# Designing a minibinder against a PilZ domain-containing protein

Target, a PilZ domain-containing protein: MFTDDKRNFRRMQINTPAKLTTIEPIAGLNYNAECVDLSATGLSLHLDELLEPNSILLVHIDSTHPSIAPLDATAKVIRASKEDDGTITAGLEIIQFN

Starting binder: SSEEAREETWELLEEIFEIIQETNDPEEVRELLSEIIEILRENRDRELRLFVRSVLVIFLNIVENEELAELLVEAIAEIEEIINQ

Structure prediction before any mutation:
Amino acid sequence: MFTDDKRNFRRMQINTPAKLTTIEPIAGLNYNAECVDLSATGLSLHLDELLEPNSILLVHIDSTHPSIAPLDATAKVIRASKEDDGTITAGLEIIQFN
Amino acid sequence: SSEEAREETWELLEEIFEIIQETNDPEEVRELLSEIIEILRENRDRELRLFVRSVLVIFLNIVENEELAELLVEAIAEIEEIINQ
Repeated sequence: MFTDDKRNFRRMQINTPAKLTTIEPIAGLNYNAECVDLSATGLSLHLDELLEPNSILLVHIDSTHPSIAPLDATAKVIRASKEDDGTITAGLEIIQFN
Repeated sequence: SSEEAREETWELLEEIFEIIQETNDPEEVRELLSEIIEILRENRDRELRLFVRSVLVIFLNIVENEELAELLVEAIAEIEEIINQ
């Protein structure tokens, strides 16, 4: 049943800028974030605002290559916290890619 | 099956991620991308194709090697051609 967890690269450590736009419950708020890891089902972010759990967001990541369309996804905030050092984090579950 | 294709493509993406962080070997990346695209062609799963494309866009943003970037661009374009097939 178990895969080899020591060799399981379930989350990739990355650093790429992301733009967030809220949809629910309140639409139209915009945030800048840094995507810091990626898994098959979700993203983790660092940002400067505390997101509301269960919020639905659009996630937008530009491509560094001009001919490549950006990543657009709809995601749900499943956790959000502020660390003692002031770092604010959020975990998102991807609902769909666009 | 579609579930098997999802697991297999994620494992291949993880292998590519390791290469772009370590060796930057373009031959290995080309081979792995070719395997992923074959899986996507054989599995008519639009969501999987979009997922893989999105991961490759993220990889494109983090690579600094020009040859690897070109391989990623080519793979993304190929997925876009098949995405609705």

All structures and binding outcomes described here are computed predictions rather than measurements.

## Candidate 1: L13W, F51V and S54I

Binder L13, in helix 1, grazes target M12. In helix 3, F51 contacts target A40 and F97, and S54 contacts target L71 and F97. The predicted binding outlook is strongly negative, so the starting design remains the running best.

W13 reaches target A40 and I54 adds target I94, but V51 loses F97. Crowding or lost packing may be responsible, though the edits cannot be separated.

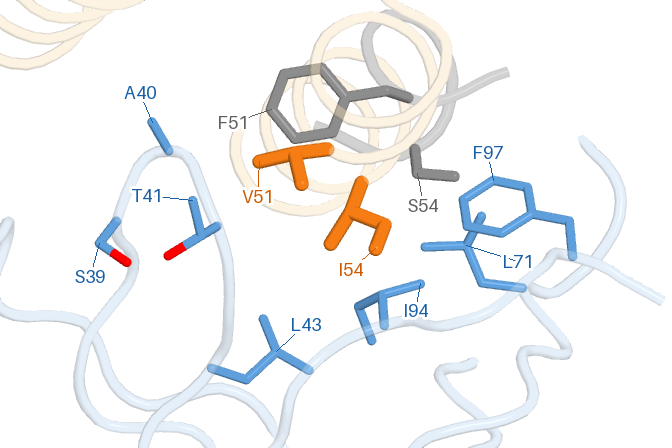
S54I and F51V near target A40, L71, I94 and F97, with old side chains gray, new ones orange and target residues blue. In every panel, a dashed line is a polar contact in that particular model; a bond that most other predictions lack is treated as absent in the text.

## Candidate 2: L50F

Binder L50, in helix 3, rests against target F97 and N98. In the mutant, predicted binding is preserved, and the edit is not kept.

F50 touches only target F97, so the ring apparently offers nothing over leucine.

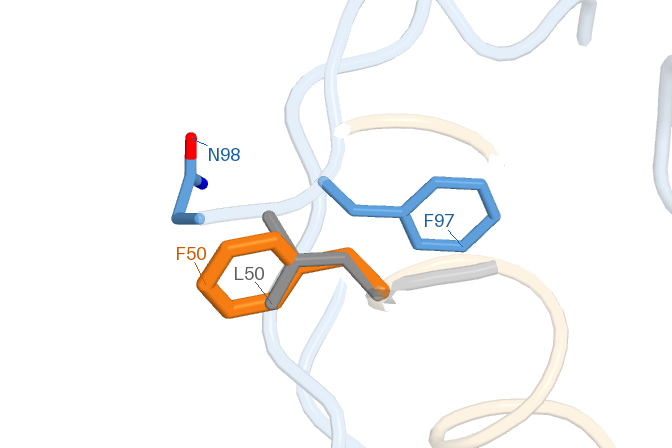
L50F beside target F97 and N98.

## Candidate 3: R53K and I58V

In helix 3, binder R53 hydrogen-bonds to the target A69 backbone, and I58 nestles among target I14, L38, I61 and L71. The computed verdict is an impaired binder, and both edits are dropped.

K53 has no lasting contact, and V58 retains only target I14. Either the missing hydrogen bond or an underfilled hydrophobic pocket could explain this.

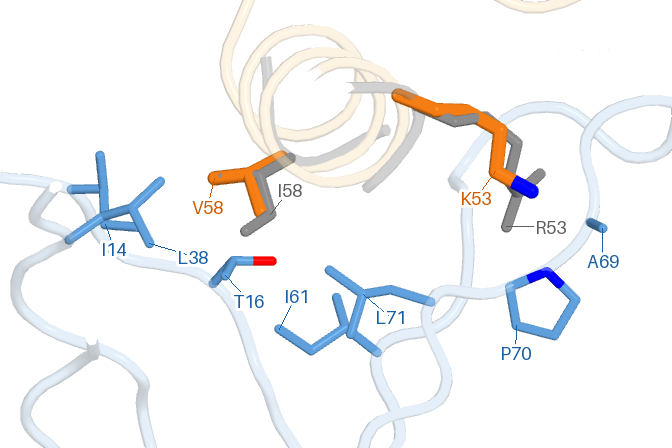
I58V and R53K with target I14, L38, I61, A69 and L71.

## Candidate 4: E14Q and I58Y

Binder E14, in helix 1, touches target M12 and hydrogen-bonds to the R10 backbone, while binder I58 occupies the hydrophobic pocket. The predicted result is a large loss relative to the running best, which stands.

Q14 loses that bond. Y58 meets target I14, T16 and the N15 backbone but leaves L38, I61 and L71, suggesting that tyrosine fits the pocket poorly.

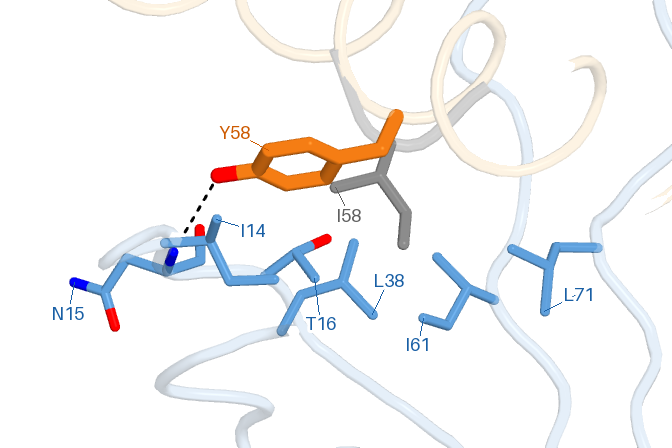
I58Y among target I14, N15, T16, L38, I61 and L71.

## Candidate 5: F51M

Binder F51 lies against target A40 and F97. The variant's modelled hold on the target is stronger, and it becomes the running best.

M51 contacts only target F97, while binder E18 gains a salt bridge to target R10. Flexible methionine may fit against F97 better than a rigid ring, while offering reach that valine lacks.

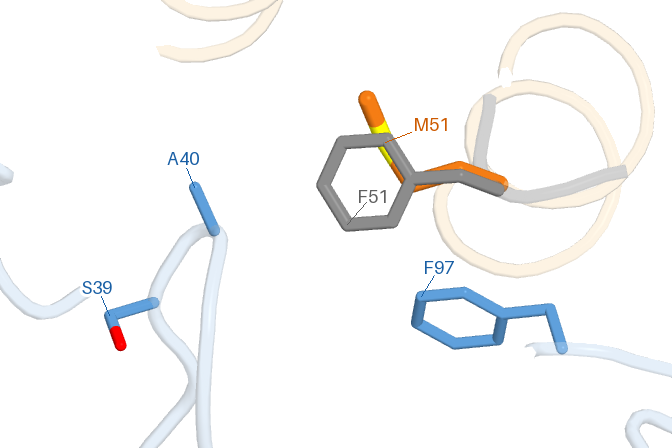
F51M near target S39, A40 and F97.

## Candidate 6: R6F and E47Q

Neither binder R6, in helix 1, nor E47, in helix 3, touches the target consistently. The predicted effect is favorable for binding, and both edits are carried forward.

F6 meets target F2, F9 and A40. Q47 contacts target Q96 and hydrogen-bonds to the F97 backbone. Both replace a charge and extend the interface, so either may contribute.

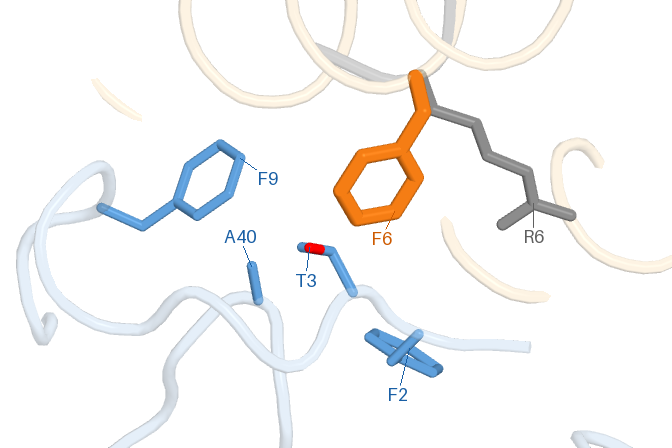
R6F with target F2, T3, F9 and A40.

## Candidate 7: V57T

Binder V57, in helix 3, sits against target S63. The computed outlook is neutral, and valine stays.

T57 adds target I68 and P70 and hydrogen-bonds to the A69 backbone, but binder R53 loses its bonds to that loop. The changes plausibly cancel.

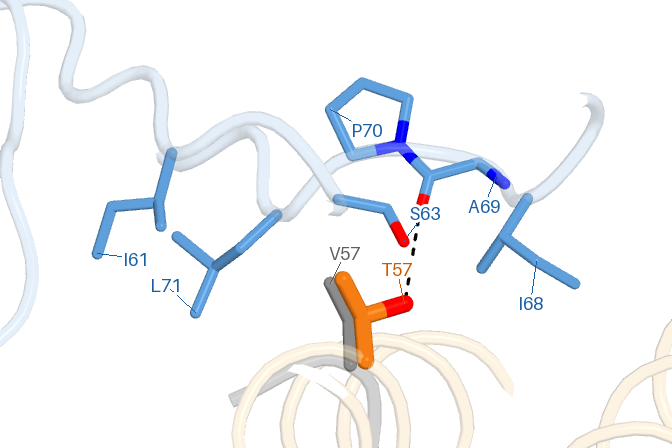
V57T beside target S63, I68, A69 and P70.

## Candidate 8: E18D, R53H and S54G

Binder E18, in helix 1, pairs with target R10. Binder R53 bonds to the backbone of target A69 and P70, and S54 touches target L71 and F97. Predicted binding is enhanced in this mutant, which becomes the running best.

D18 keeps the salt bridge, H53 rests on target A69, and G54 only brushes target L71. Binder I62 and E80 newly reach target I14 and the A69 backbone, respectively. Glycine may let the helix settle closer, but its contribution is not isolated.

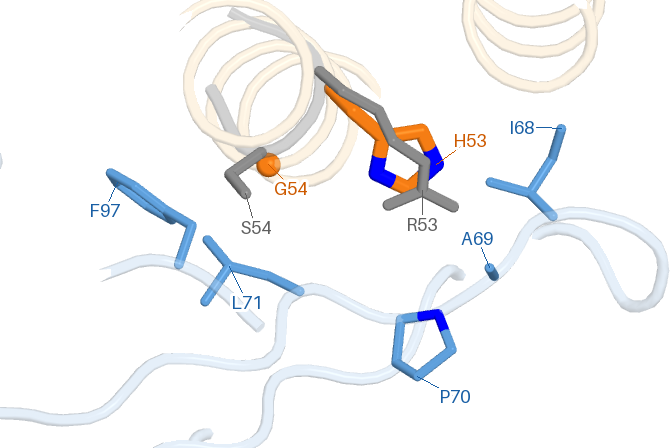
R53H and S54G near target A69, P70, L71 and F97.

## Candidate 9: F17Y and V57F

Binder F17, in helix 1, covers target M12 and I14, and V57 touches target S63. The modelled verdict is a severely impaired binder, and neither edit is kept.

Y17 trades target I14 for a hydrogen bond to the Q13 backbone. F57 spreads over target residues from I61 to L71, while binder Q47 loses target Q96 and F97. Added bulk may lever that end of the interface away.

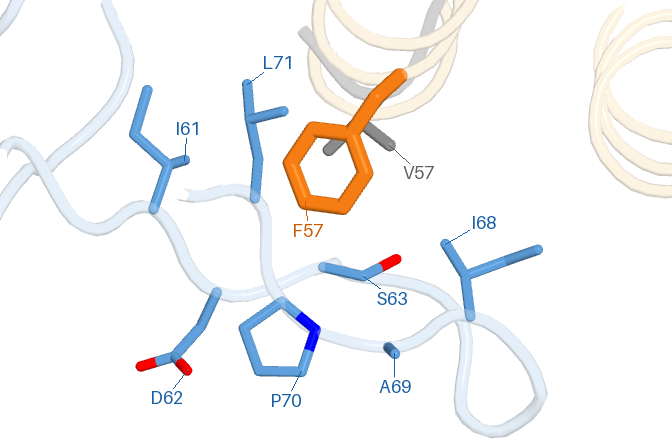
V57F against target I61, D62, S63, I68, P70 and L71.

## Candidate 10: L13F, F17Y and I76A

Binder L13 has no stable contact, F17 covers target M12 and I14, and I76, in helix 4, touches target I68. The predicted result is parity with the running best, which is retained.

F13 grazes target M12, Y17 again bonds to target Q13, and A76 still reaches target I68. Tyrosine therefore seems tolerable at position 17.

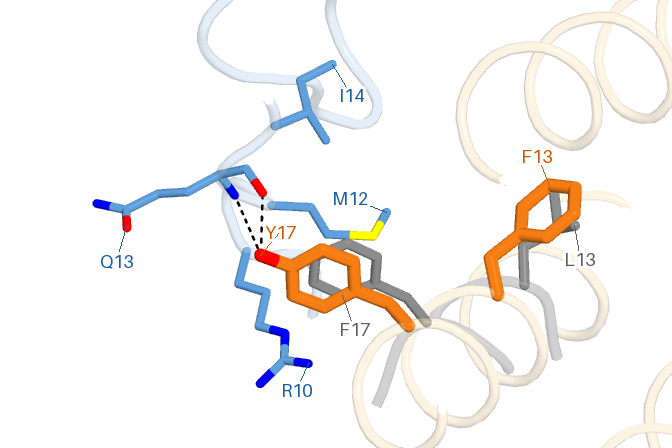
F17Y and L13F with target R10, M12, Q13 and I14.

## Candidate 11: Q47W, G54W and V55L

Along helix 3, binder Q47 engages target Q96 and F97, G54 skims target L71, and V55 touches target L38. The variant's expected hold is far weaker, and the edits are discarded.

W47 lies along target I94 to F97 without the backbone hydrogen bond, W54 reaches target L43, I61, L71, A73 and F97, and L55 keeps target L38. Binder W10, L50 and H53 each lose packing, suggesting that the larger side chains disturb the existing fit.

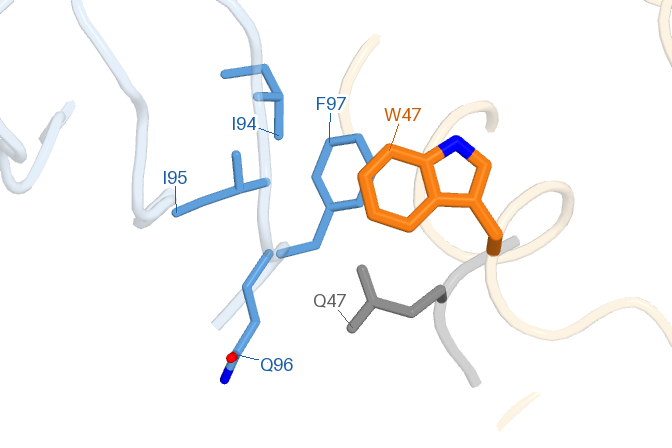
Q47W alongside target I94, I95, Q96 and F97.

## Candidate 12: F6Y

In the running best, binder F6 touches target A40. The computed effect is neutral for binding, and phenylalanine stays.

Y6 makes no persistent contact, which suggests that this packing now contributes little.

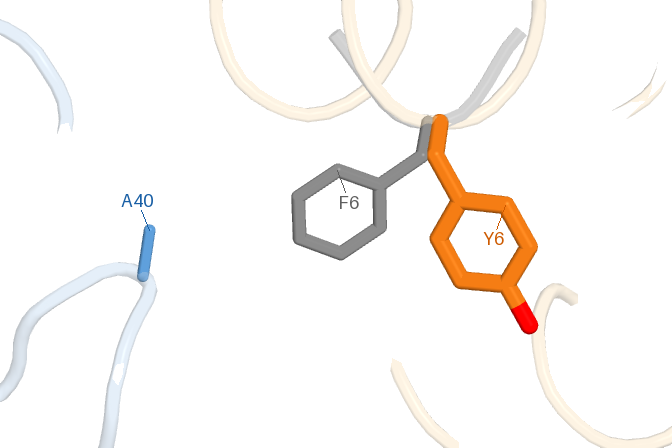
F6Y near target A40.

## Candidate 13: D18W

Binder D18 forms a salt bridge with target R10. The predicted outlook is neutral, and the edit is not adopted.

W18 does not settle on the target, while binder E14 gains target M12. The salt bridge appears dispensable, perhaps because water competes for the charges.

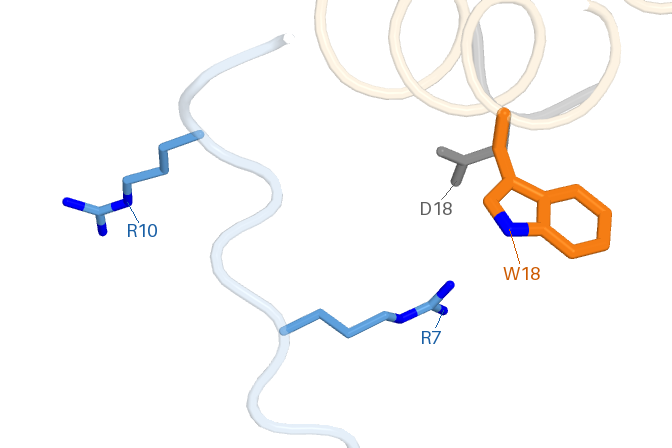
D18W with target R7 and R10.

## Candidate 14: H53Y, V57Y and N61H

Binder H53 touches target A69, and V57 touches target S63. Binder N61, also in helix 3, hydrogen-bonds to target T16 and the D62 and T64 backbone. Predicted binding is greatly diminished in the mutant, and the running best stands.

Y53 moves to target F97, Y57 bonds to the target A69 and L71 backbone, and H61 keeps only the D62 bond of the original network. The binder shifts and its Q47 disengages, as in candidate 9, again hinting at excess bulk at position 57.

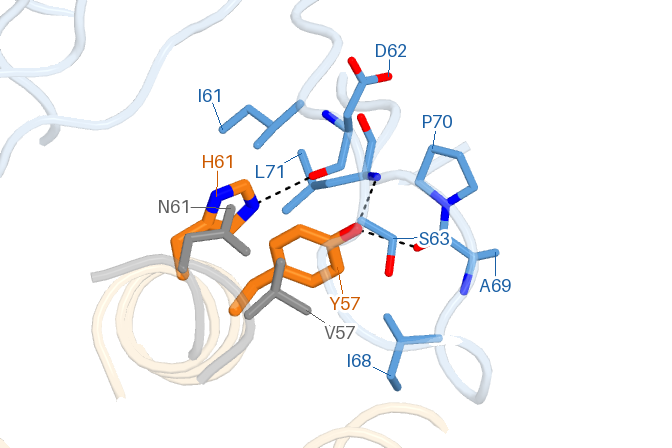
V57Y and N61H near target I61, D62, I68, A69 and L71.

## Candidate 15: D18N

This edit removes the charge that pairs binder D18 with target R10. The modelled hold is essentially unchanged, and aspartate stays.

N18 scarcely reaches target R10, while binder E14 regains its bond to that residue's backbone, possibly compensating.

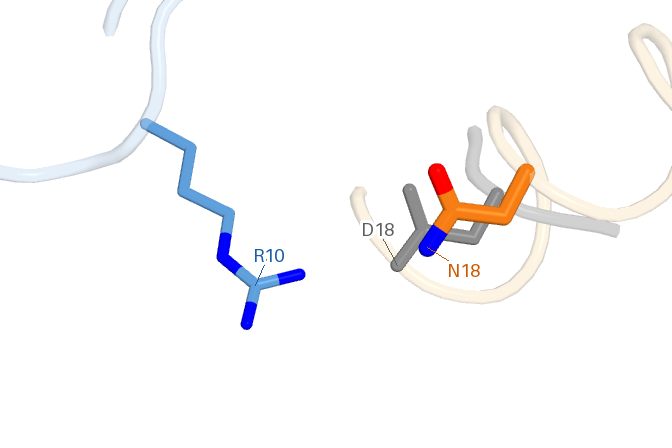
D18N beside target R10.

## Candidate 16: F17Y

Binder F17 contacts target M12 and I14. The predicted effect is neutral for binding, and the edit is not kept.

Y17 retains target M12 and exchanges I14 for packing and a backbone hydrogen bond at Q13, apparently an even trade. This points to V57F as the likely liability in candidate 9.

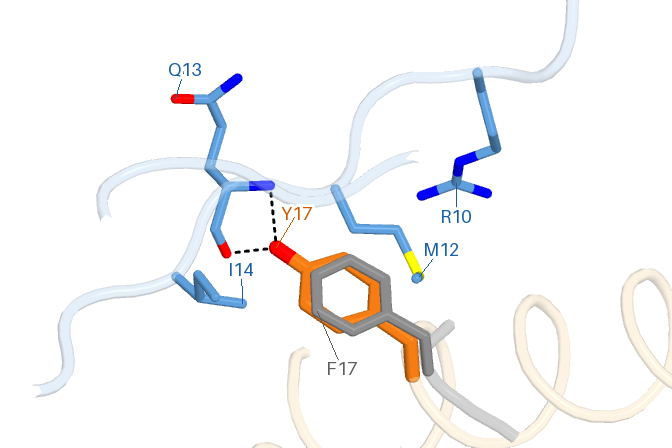
F17Y with target R10, M12, Q13 and I14.

## Final design and what the target favors

The best design is candidate 8, which carries R6F, E18D, E47Q, F51M, R53H and S54G and is predicted to bind far better than the start.

Final binder: SSEEAFEETWELLEEIFDIIQETNDPEEVRELLSEIIEILRENRDRQLRLMVHGVLVIFLNIVENEELAELLVEAIAEIEEIINQ

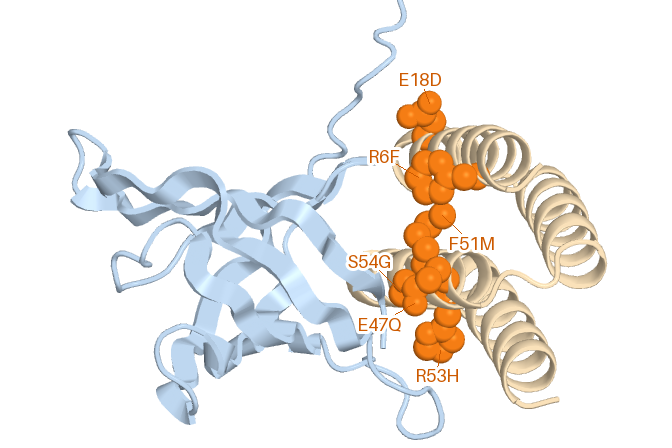
The final complex, with the target pale blue, the binder pale orange and side chains that differ from the start as orange spheres.

The predictions favor a hydrophobic core on binder helices 1 and 3. Aromatic W10 and F17 cover target M12 and its surroundings, I58 fills the pocket at target I14, I61 and L71, and L50 and M51 meet target F97. Methionine at binder position 51 is the only gain traced to a single edit. Around this core, the amides of binder Q47 and N61 hydrogen-bond to the target backbone, and candidates that lose the Q47 bond fare much worse.

The predictions also favor small side chains where helix 3 approaches the target: glycine at 54, introduced alongside H53, and valine or threonine at 57. Binder positions 6, 17 and 50 tolerate the aromatic substitutions tried, and 18 needs no charge. Bulky residues at 54, rings at 57 and replacements for I58 appear best avoided, although each is tested only with other edits. Extra local contacts bring no predicted benefit when they unseat the rest of the interface.